Scientist: What kind of surface does this minibinder cover on its target, the DUF7736 domain-containing protein from Marvinvirus?

The target sequence, possibly a single domain, is: MNPAPREFDIAVVLSVYYDILLCAFEDYRELLNYMTGHDVAIWEIPRARRLCADALEIQYPILTLPLMPEGFKNDHMHSGKFIRKATKDFGAPLLPVAPIDPGKFVPHGPFEGDAYVKAGS

The starting binder, 88 residues long, is: SLREPREALERWALSEHKKGNIGEEIVHTVMRLAATHLGSQYSSELLDAGISPKERRKKLFERAEEIGYDLEKLDVDLDDIVRFTRRR

The two are predicted to dock like this:
């Protein structure tokens, strides 16, 4: 097996990057799982999301631009417009995504609180 | 993992907060994500059963009340969950 980068809907990529639900939650979690190489638990999502968002920014530097409109509301009209404009800006509706370095994500239990004290996010 | 019962996640979050290990903001975030996950799973089951978006919203609300989630306090928007429901 030669794992080519898997493609994800831009809405899923944007959801992880901006931490806003623009896709099914299952798809959001699937991108986290793919990028981290783990079955990410609910309590691990805040840390996993941050790591994945940082990696997505490196892979797609356009994300550093203010793509999300000021006054954005997550409803059908605004999210549809945002996704359509982002598709044009990225040039494709499906984006190849590379996973992060497997060692970057360290699984933790819900009873291992020191990870959250340092994460703060 | 996602296999953990909801109550265990809630007890963990409250315990870590009481110990000073995590702040109230992260407890709120984890609880919101747990509610979103459970709601998304239930909405997908209802979608597979042919339940309309309007009825799915109603059933999601009823389920949240049954299990004791205060959706307003957790900042969970059922319209988002219903809108972005994936068939299983």

Colleague: It covers helices and loops where hydrophobic target residues, including Leu21, Phe25, Ile42, Trp43 and Pro46, lie alongside polar ones such as Asp27 and Asn74. All the complexes here are modelled, so structures and binding outcomes alike are predictions rather than measurements.

Scientist: In the binder's fourth helix, does glutamate in place of Asp80 reduce affinity for the target?

Colleague: No, predicted affinity increases. Aspartate only grazes the target's Asn74, whereas glutamate hydrogen-bonds to it and packs against both it and Leu21. The extra methylene probably supplies the reach, although the pose shifts and binder Arg83 loses some hydrogen bonding. This design becomes the current lead.

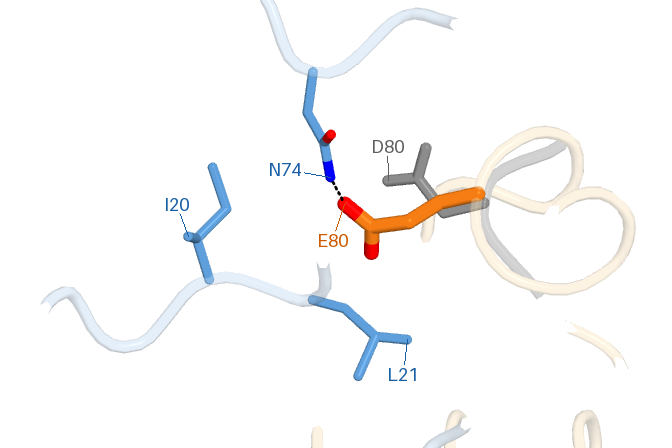
Glutamate (new side chain, orange) in place of Asp80 (old side chain, gray), with target residues Ile20, Leu21 and Asn74 in blue. In every panel, a dashed line is a polar contact in that particular model; a bond that most other predictions lack is treated as absent in the text.

Scientist: Does glutamine in place of Phe84, in the same helix, weaken the interaction?

Colleague: Yes, it is predicted to weaken greatly. The phenylalanine ring rests on the target's Leu21, Leu22 and Cys23, while the mutant has no reliable placement. A polar amide probably cannot replace that broad hydrophobic contact.

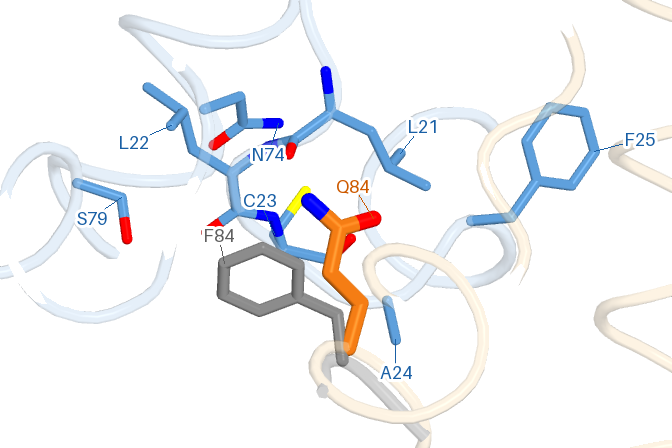
Glutamine in place of Phe84, overlaid on the earlier pose beside target Leu21, Leu22 and Cys23.

Scientist: Would valine in place of Leu33, in the second helix, be preferred over the current lead?

Colleague: No, the lead is expected to bind far better. Leucine lies against the target's Ile45 and Pro46, and with valine no convincing complex emerges. The shorter side chain may fill that space poorly in this particular design.

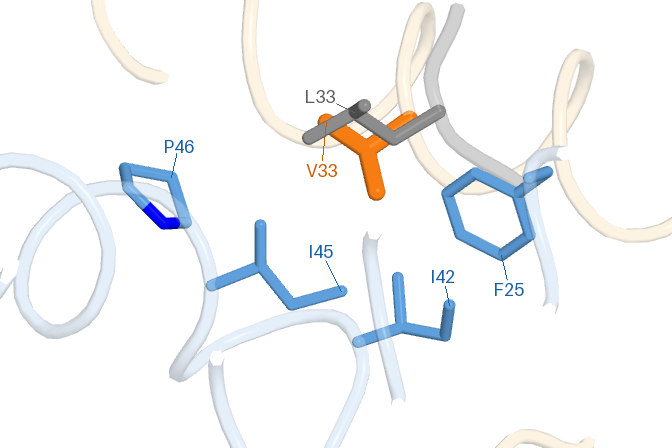
Valine in place of Leu33, near target Phe25, Ile42, Ile45 and Pro46.

Scientist: Does glutamate in place of Ile26, also in the second helix, reduce affinity?

Colleague: No, computed affinity rises, and this becomes the current lead. Isoleucine touches the target's Tyr116, while glutamate has no lasting partner. The binder shifts: its Ser40 gains a hydrogen bond to the target's own Glu26, and its Leu2 leaves target Arg29 and Ile42. The benefit may therefore be indirect.

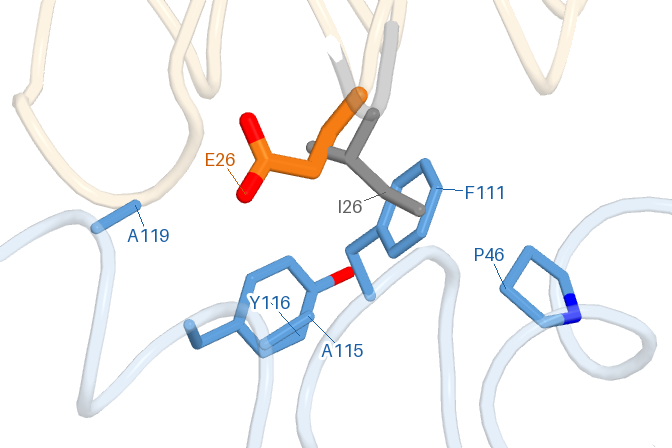
Glutamate in place of Ile26, near target Pro46, Phe111 and Tyr116.

Scientist: Does valine in place of the binder's new Glu26 weaken the interaction?

Colleague: Yes, the modelled interaction weakens. Valine restores packing with target Tyr116, but the pose moves and binder Glu80 stops packing against target Asn74. A local contact can apparently come at a cost elsewhere.

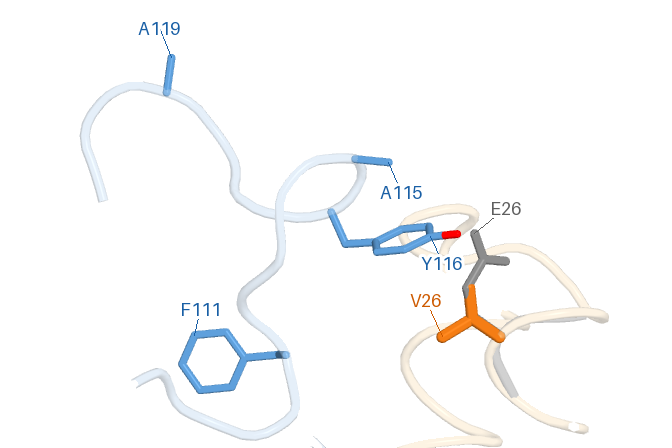
Valine in place of binder Glu26, near target Phe111, Ala115 and Tyr116.

Scientist: Would lysine in place of Arg83, in the fourth helix, be preferred for engaging the target?

Colleague: No, the predictions strongly favor the current lead. Arginine hydrogen-bonds to the backbone of target Asn74 and lies along Asp75 and His76. Lysine keeps only His76 of these and bonds to target Ser79, while binder Ser40 loses its hydrogen bond. Positive charge alone seems insufficient without arginine's flat guanidinium group.

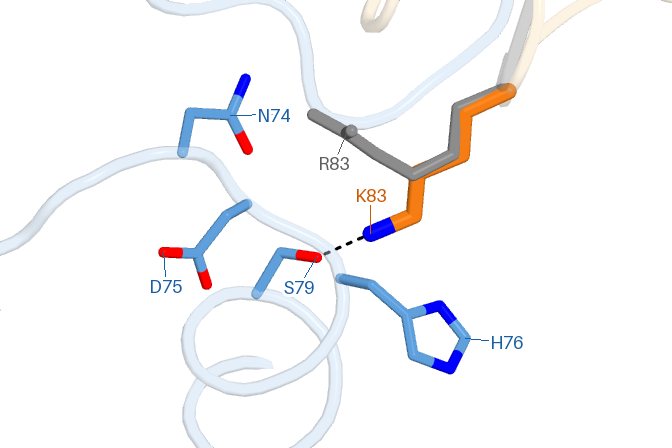
Lysine in place of Arg83, near target Asn74, Asp75, His76 and Ser79.

Scientist: Does tryptophan in place of the binder's Glu26 reduce affinity?

Colleague: No, predicted affinity seems steady. Where glutamate has no stable contact, tryptophan brushes the target's Trp43 and Tyr116 in a shifted pose. The large ring probably buries too little surface to add much, and glutamate stays.

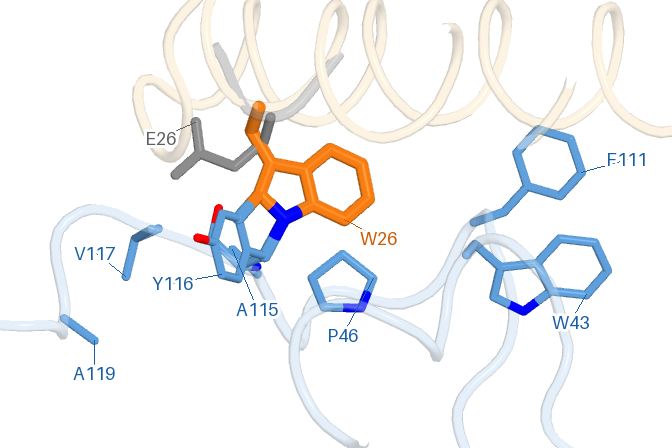
Tryptophan in place of binder Glu26, near target Trp43, Phe111 and Tyr116.

Scientist: Does leucine in place of Arg86, in the binder's closing loop, weaken the interaction?

Colleague: Yes, the prediction is much weaker binding. Arginine forms salt bridges with the target's Asp27 and Glu30, and the leucine design cannot be placed with confidence. Losing the charge that complements this acidic patch is the likely cause.

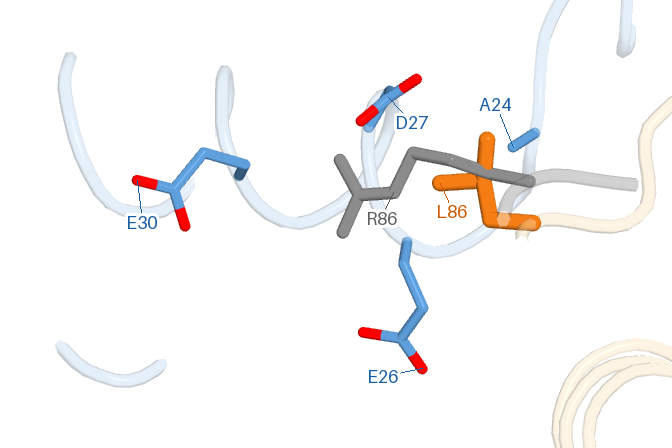
Leucine in place of Arg86, near target Ala24, Asp27 and Glu30.

Scientist: Would methionine in place of Trp12, in the first helix, be preferred over the current lead?

Colleague: No, neither is predicted to bind better, so tryptophan stays. It hydrogen-bonds to the backbone of target Pro110 and packs against that residue and Phe111, while methionine merely skims Phe111. The contacts don't explain why that loss is tolerated.

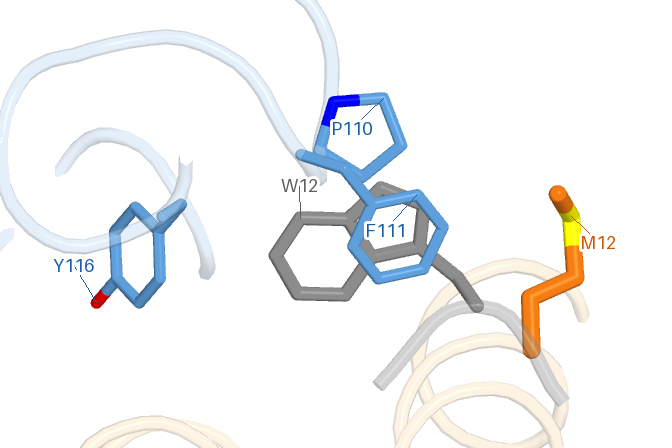
Methionine in place of Trp12, near target Pro110, Phe111 and Tyr116.

Scientist: Does phenylalanine in place of His37, in the second helix, reduce affinity?

Colleague: Yes, computed affinity decreases. Both rings sit against the target's Phe25 and Ile42, though the pose changes. Histidine's smaller, polar ring may fit better, but the contacts leave the reason open.

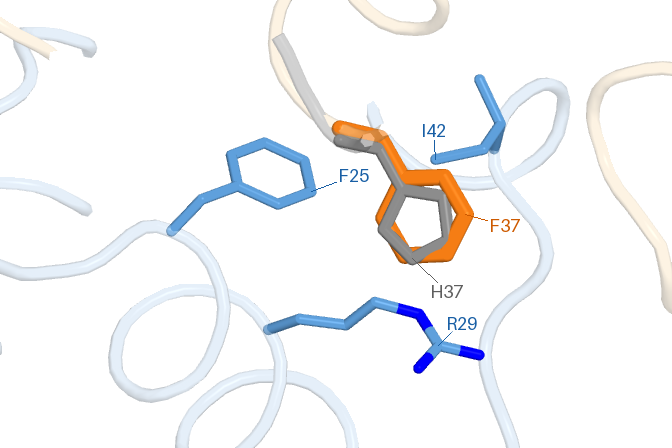
Phenylalanine in place of His37, near target Phe25, Arg29 and Ile42.

Scientist: Do methionine in place of Arg3 and glutamate in place of Ser40 together weaken the interaction?

Colleague: Yes, it is expected to weaken sharply, and no trustworthy pose emerges. Arg3, in the first helix, has no regular target partner, while Ser40, in the second, hydrogen-bonds to target Glu26. Glutamate could repel that acid, but the two mutations' effects cannot be separated.

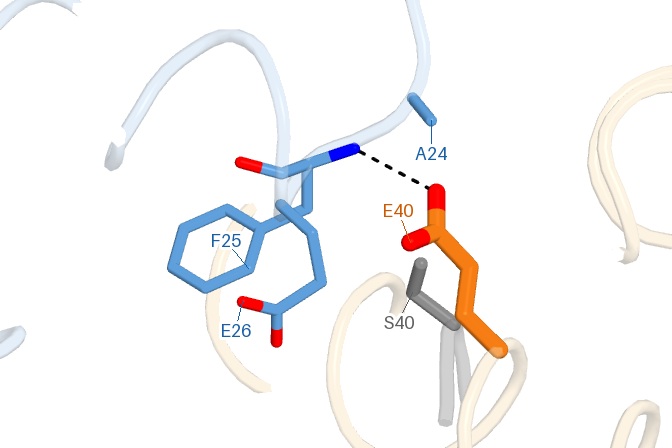
Glutamate in place of Ser40, near target Ala24, Phe25 and Glu26.

Scientist: Would asparagine in place of the binder's Arg83 be preferred?

Colleague: No, the current lead binds better in the predictions. Asparagine only just reaches target His76, losing arginine's bond to the Asn74 backbone and its packing against Asp75. As with lysine, this suggests that the target loop suits arginine's length and shape.

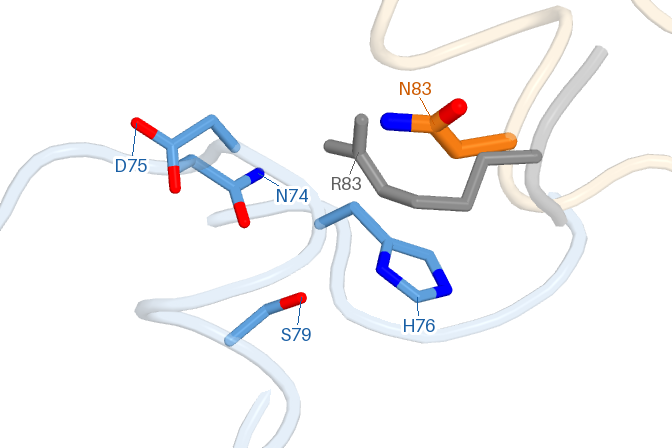
Asparagine in place of Arg83, near target Asn74, Asp75 and His76.

Scientist: Does arginine in place of Glu66, in the third helix, reduce affinity?

Colleague: Yes, modelled affinity falls. Neither side chain keeps contact with the target, although binder Ser40 loses its bond to target Glu26. The charge reversal may act indirectly, in a way the contacts don't reveal.

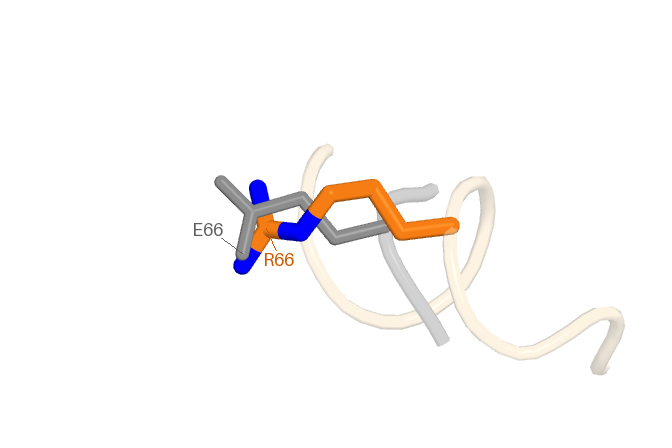
Arginine in place of Glu66, with no target residue close enough to show.

Scientist: Does glutamine in place of the binder's Glu26 weaken the interaction?

Colleague: Yes, it weakens the predicted interaction. Neither residue holds a target contact, but the binder moves and its Glu80 loses packing against target Asn74, as with valine. Glutamine's similar shape suggests that charge matters, yet neutral tryptophan is tolerated, so charge cannot be the whole explanation.

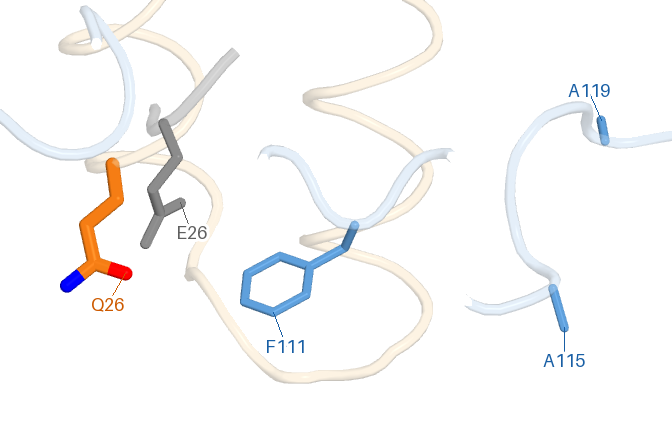
Glutamine in place of binder Glu26, near target Phe111, Ala115 and Ala119.

Scientist: Would a design with isoleucine in place of both Asn21 and Ser40 be preferred?

Colleague: No, the current lead is predicted to bind far better, and the mutant's placement is uncertain. Asn21 sits in a binder loop with no persistent target contact. Isoleucine cannot make Ser40's hydrogen bond to target Glu26, which may matter, but either mutation could be responsible.

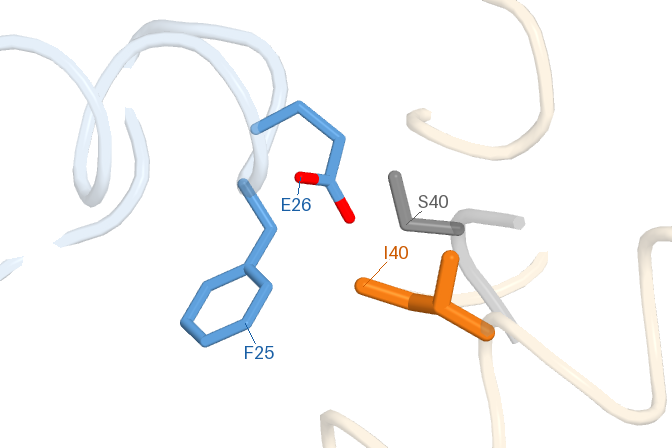
Isoleucine in place of Ser40, near target Phe25 and Glu26.

Scientist: Does isoleucine in place of Leu9, in the first helix, reduce affinity?

Colleague: No, computed affinity is about the same. In the current lead, leucine lightly touches target Trp43, while isoleucine packs against both Ile42 and Trp43. Either isomer seems to suit this hydrophobic patch, and leucine stays.

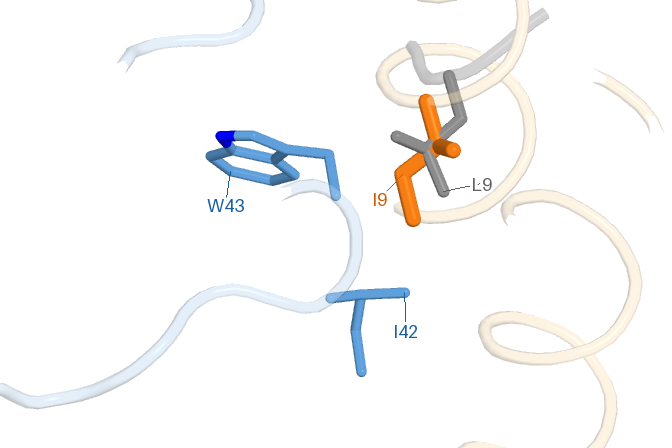
Isoleucine in place of Leu9, near target Ile42 and Trp43.

Scientist: Does isoleucine in place of Val30, in the second helix, weaken the interaction?

Colleague: No, the modelled interaction tightens, making this the current lead. Isoleucine keeps valine's contact with target Trp43 and also reaches Pro46, so its extra carbon probably fills hydrophobic space. As the pose adjusts, binder Trp12 meets target Gly109, binder Glu26 meets target Pro46, and binder Arg32 forms a salt bridge with target Asp19.

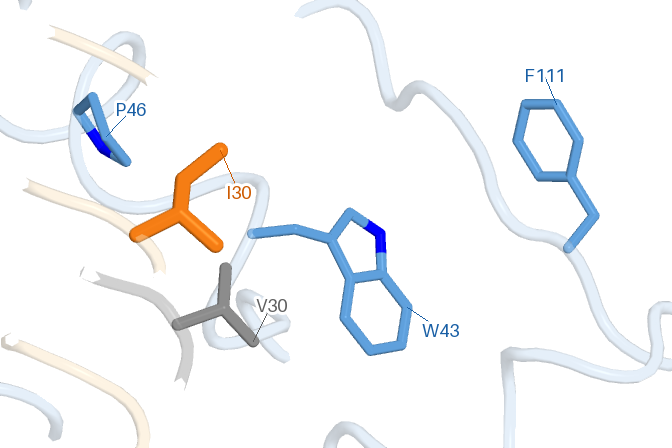
Isoleucine in place of Val30, near target Trp43, Pro46 and Phe111.

Scientist: In that same helix, would aspartate in place of Thr29, together with valine in place of Leu33, be preferred?

Colleague: Yes, it is predicted to bind better, and both mutations are kept. Aspartate rests on target Pro46, which threonine hardly reaches, while valine keeps target Ile45 and trades Pro46 for Phe25. Binder Glu26 leaves Pro46 and gains a salt bridge with target Arg50, and binder Ser40 swaps its hydrogen bond for packing against Phe25.

Valine alone fares badly in the earlier design, so its effect seems to depend on its surroundings. Binder positions 26, 29 and 30 all differ now, and neither new mutation can take sole credit.

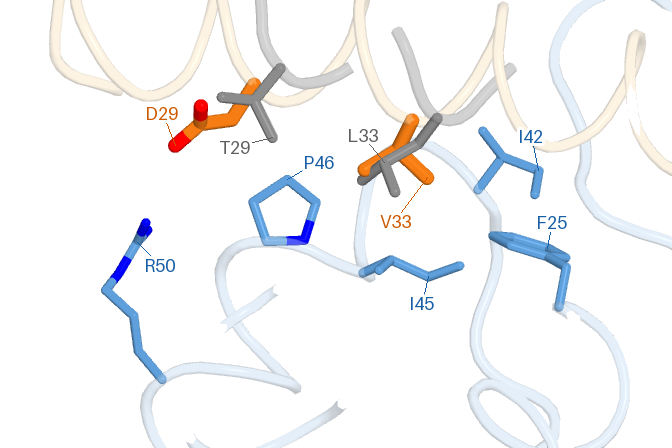
Aspartate in place of Thr29 and valine in place of Leu33, near target Phe25, Ile45, Pro46 and Arg50.

Scientist: Does arginine in place of the binder's Glu26 reduce affinity?

Colleague: Yes, predicted affinity drops steeply. Glutamate now forms salt bridges with the target's Arg47 and Arg50. Arginine pairs with target Glu112 instead, in a shifted pose where binder Ile30 loses target Pro46 and binder Trp12 loses target His108. The basic patch probably repels it, and the new bridge doesn't appear to compensate.

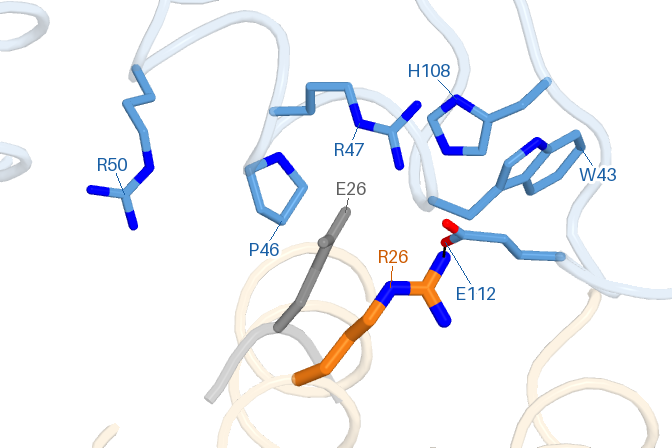
Arginine in place of binder Glu26, near target Arg47, Arg50 and Glu112.

Scientist: Which design comes out best overall?

Colleague: The one carrying Glu26, Asp29, Ile30, Val33 and Glu80. It is predicted to bind far better than the start, with a confidently modelled interface.

Its sequence is: SLREPREALERWALSEHKKGNIGEEEVHDIMRVAATHLGSQYSSELLDAGISPKERRKKLFERAEEIGYDLEKLDVDLDEIVRFTRRR

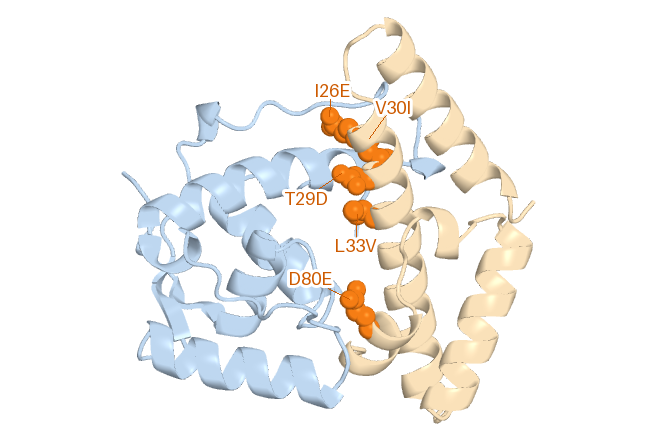
The whole final complex, with the target pale blue, the binder pale orange and the side chains that differ from the start as orange spheres.

Scientist: So what does this target want from a binder?

Colleague: The predictions favor a second helix fitted closely to the target's hydrophobic surface: Ile30 against target Trp43 and Pro46, Val33 against Phe25 and Ile45, and His37 against Phe25 and Ile42. Valine is favored only in the design that also carries Glu26, Asp29 and Ile30. On the fourth helix, they favor aromatic Phe84 over the target's Leu21 loop, with the long polar side chains of Glu80 and Arg83 reaching target Asn74.

The favored design also matches charges, with binder Glu26 facing target Arg47 and Arg50, binder Arg32 facing Asp19, and binder Arg86 facing Asp27. Binder positions 9 and 12 look more forgiving, each accepting another hydrophobic residue.

On the binder, the predictions argue against arginine at 26 or 66, phenylalanine at 37, and giving up Arg83, Phe84 or Arg86. They also suggest caution with bulky or acidic replacements for Ser40, though that evidence comes only from paired mutations.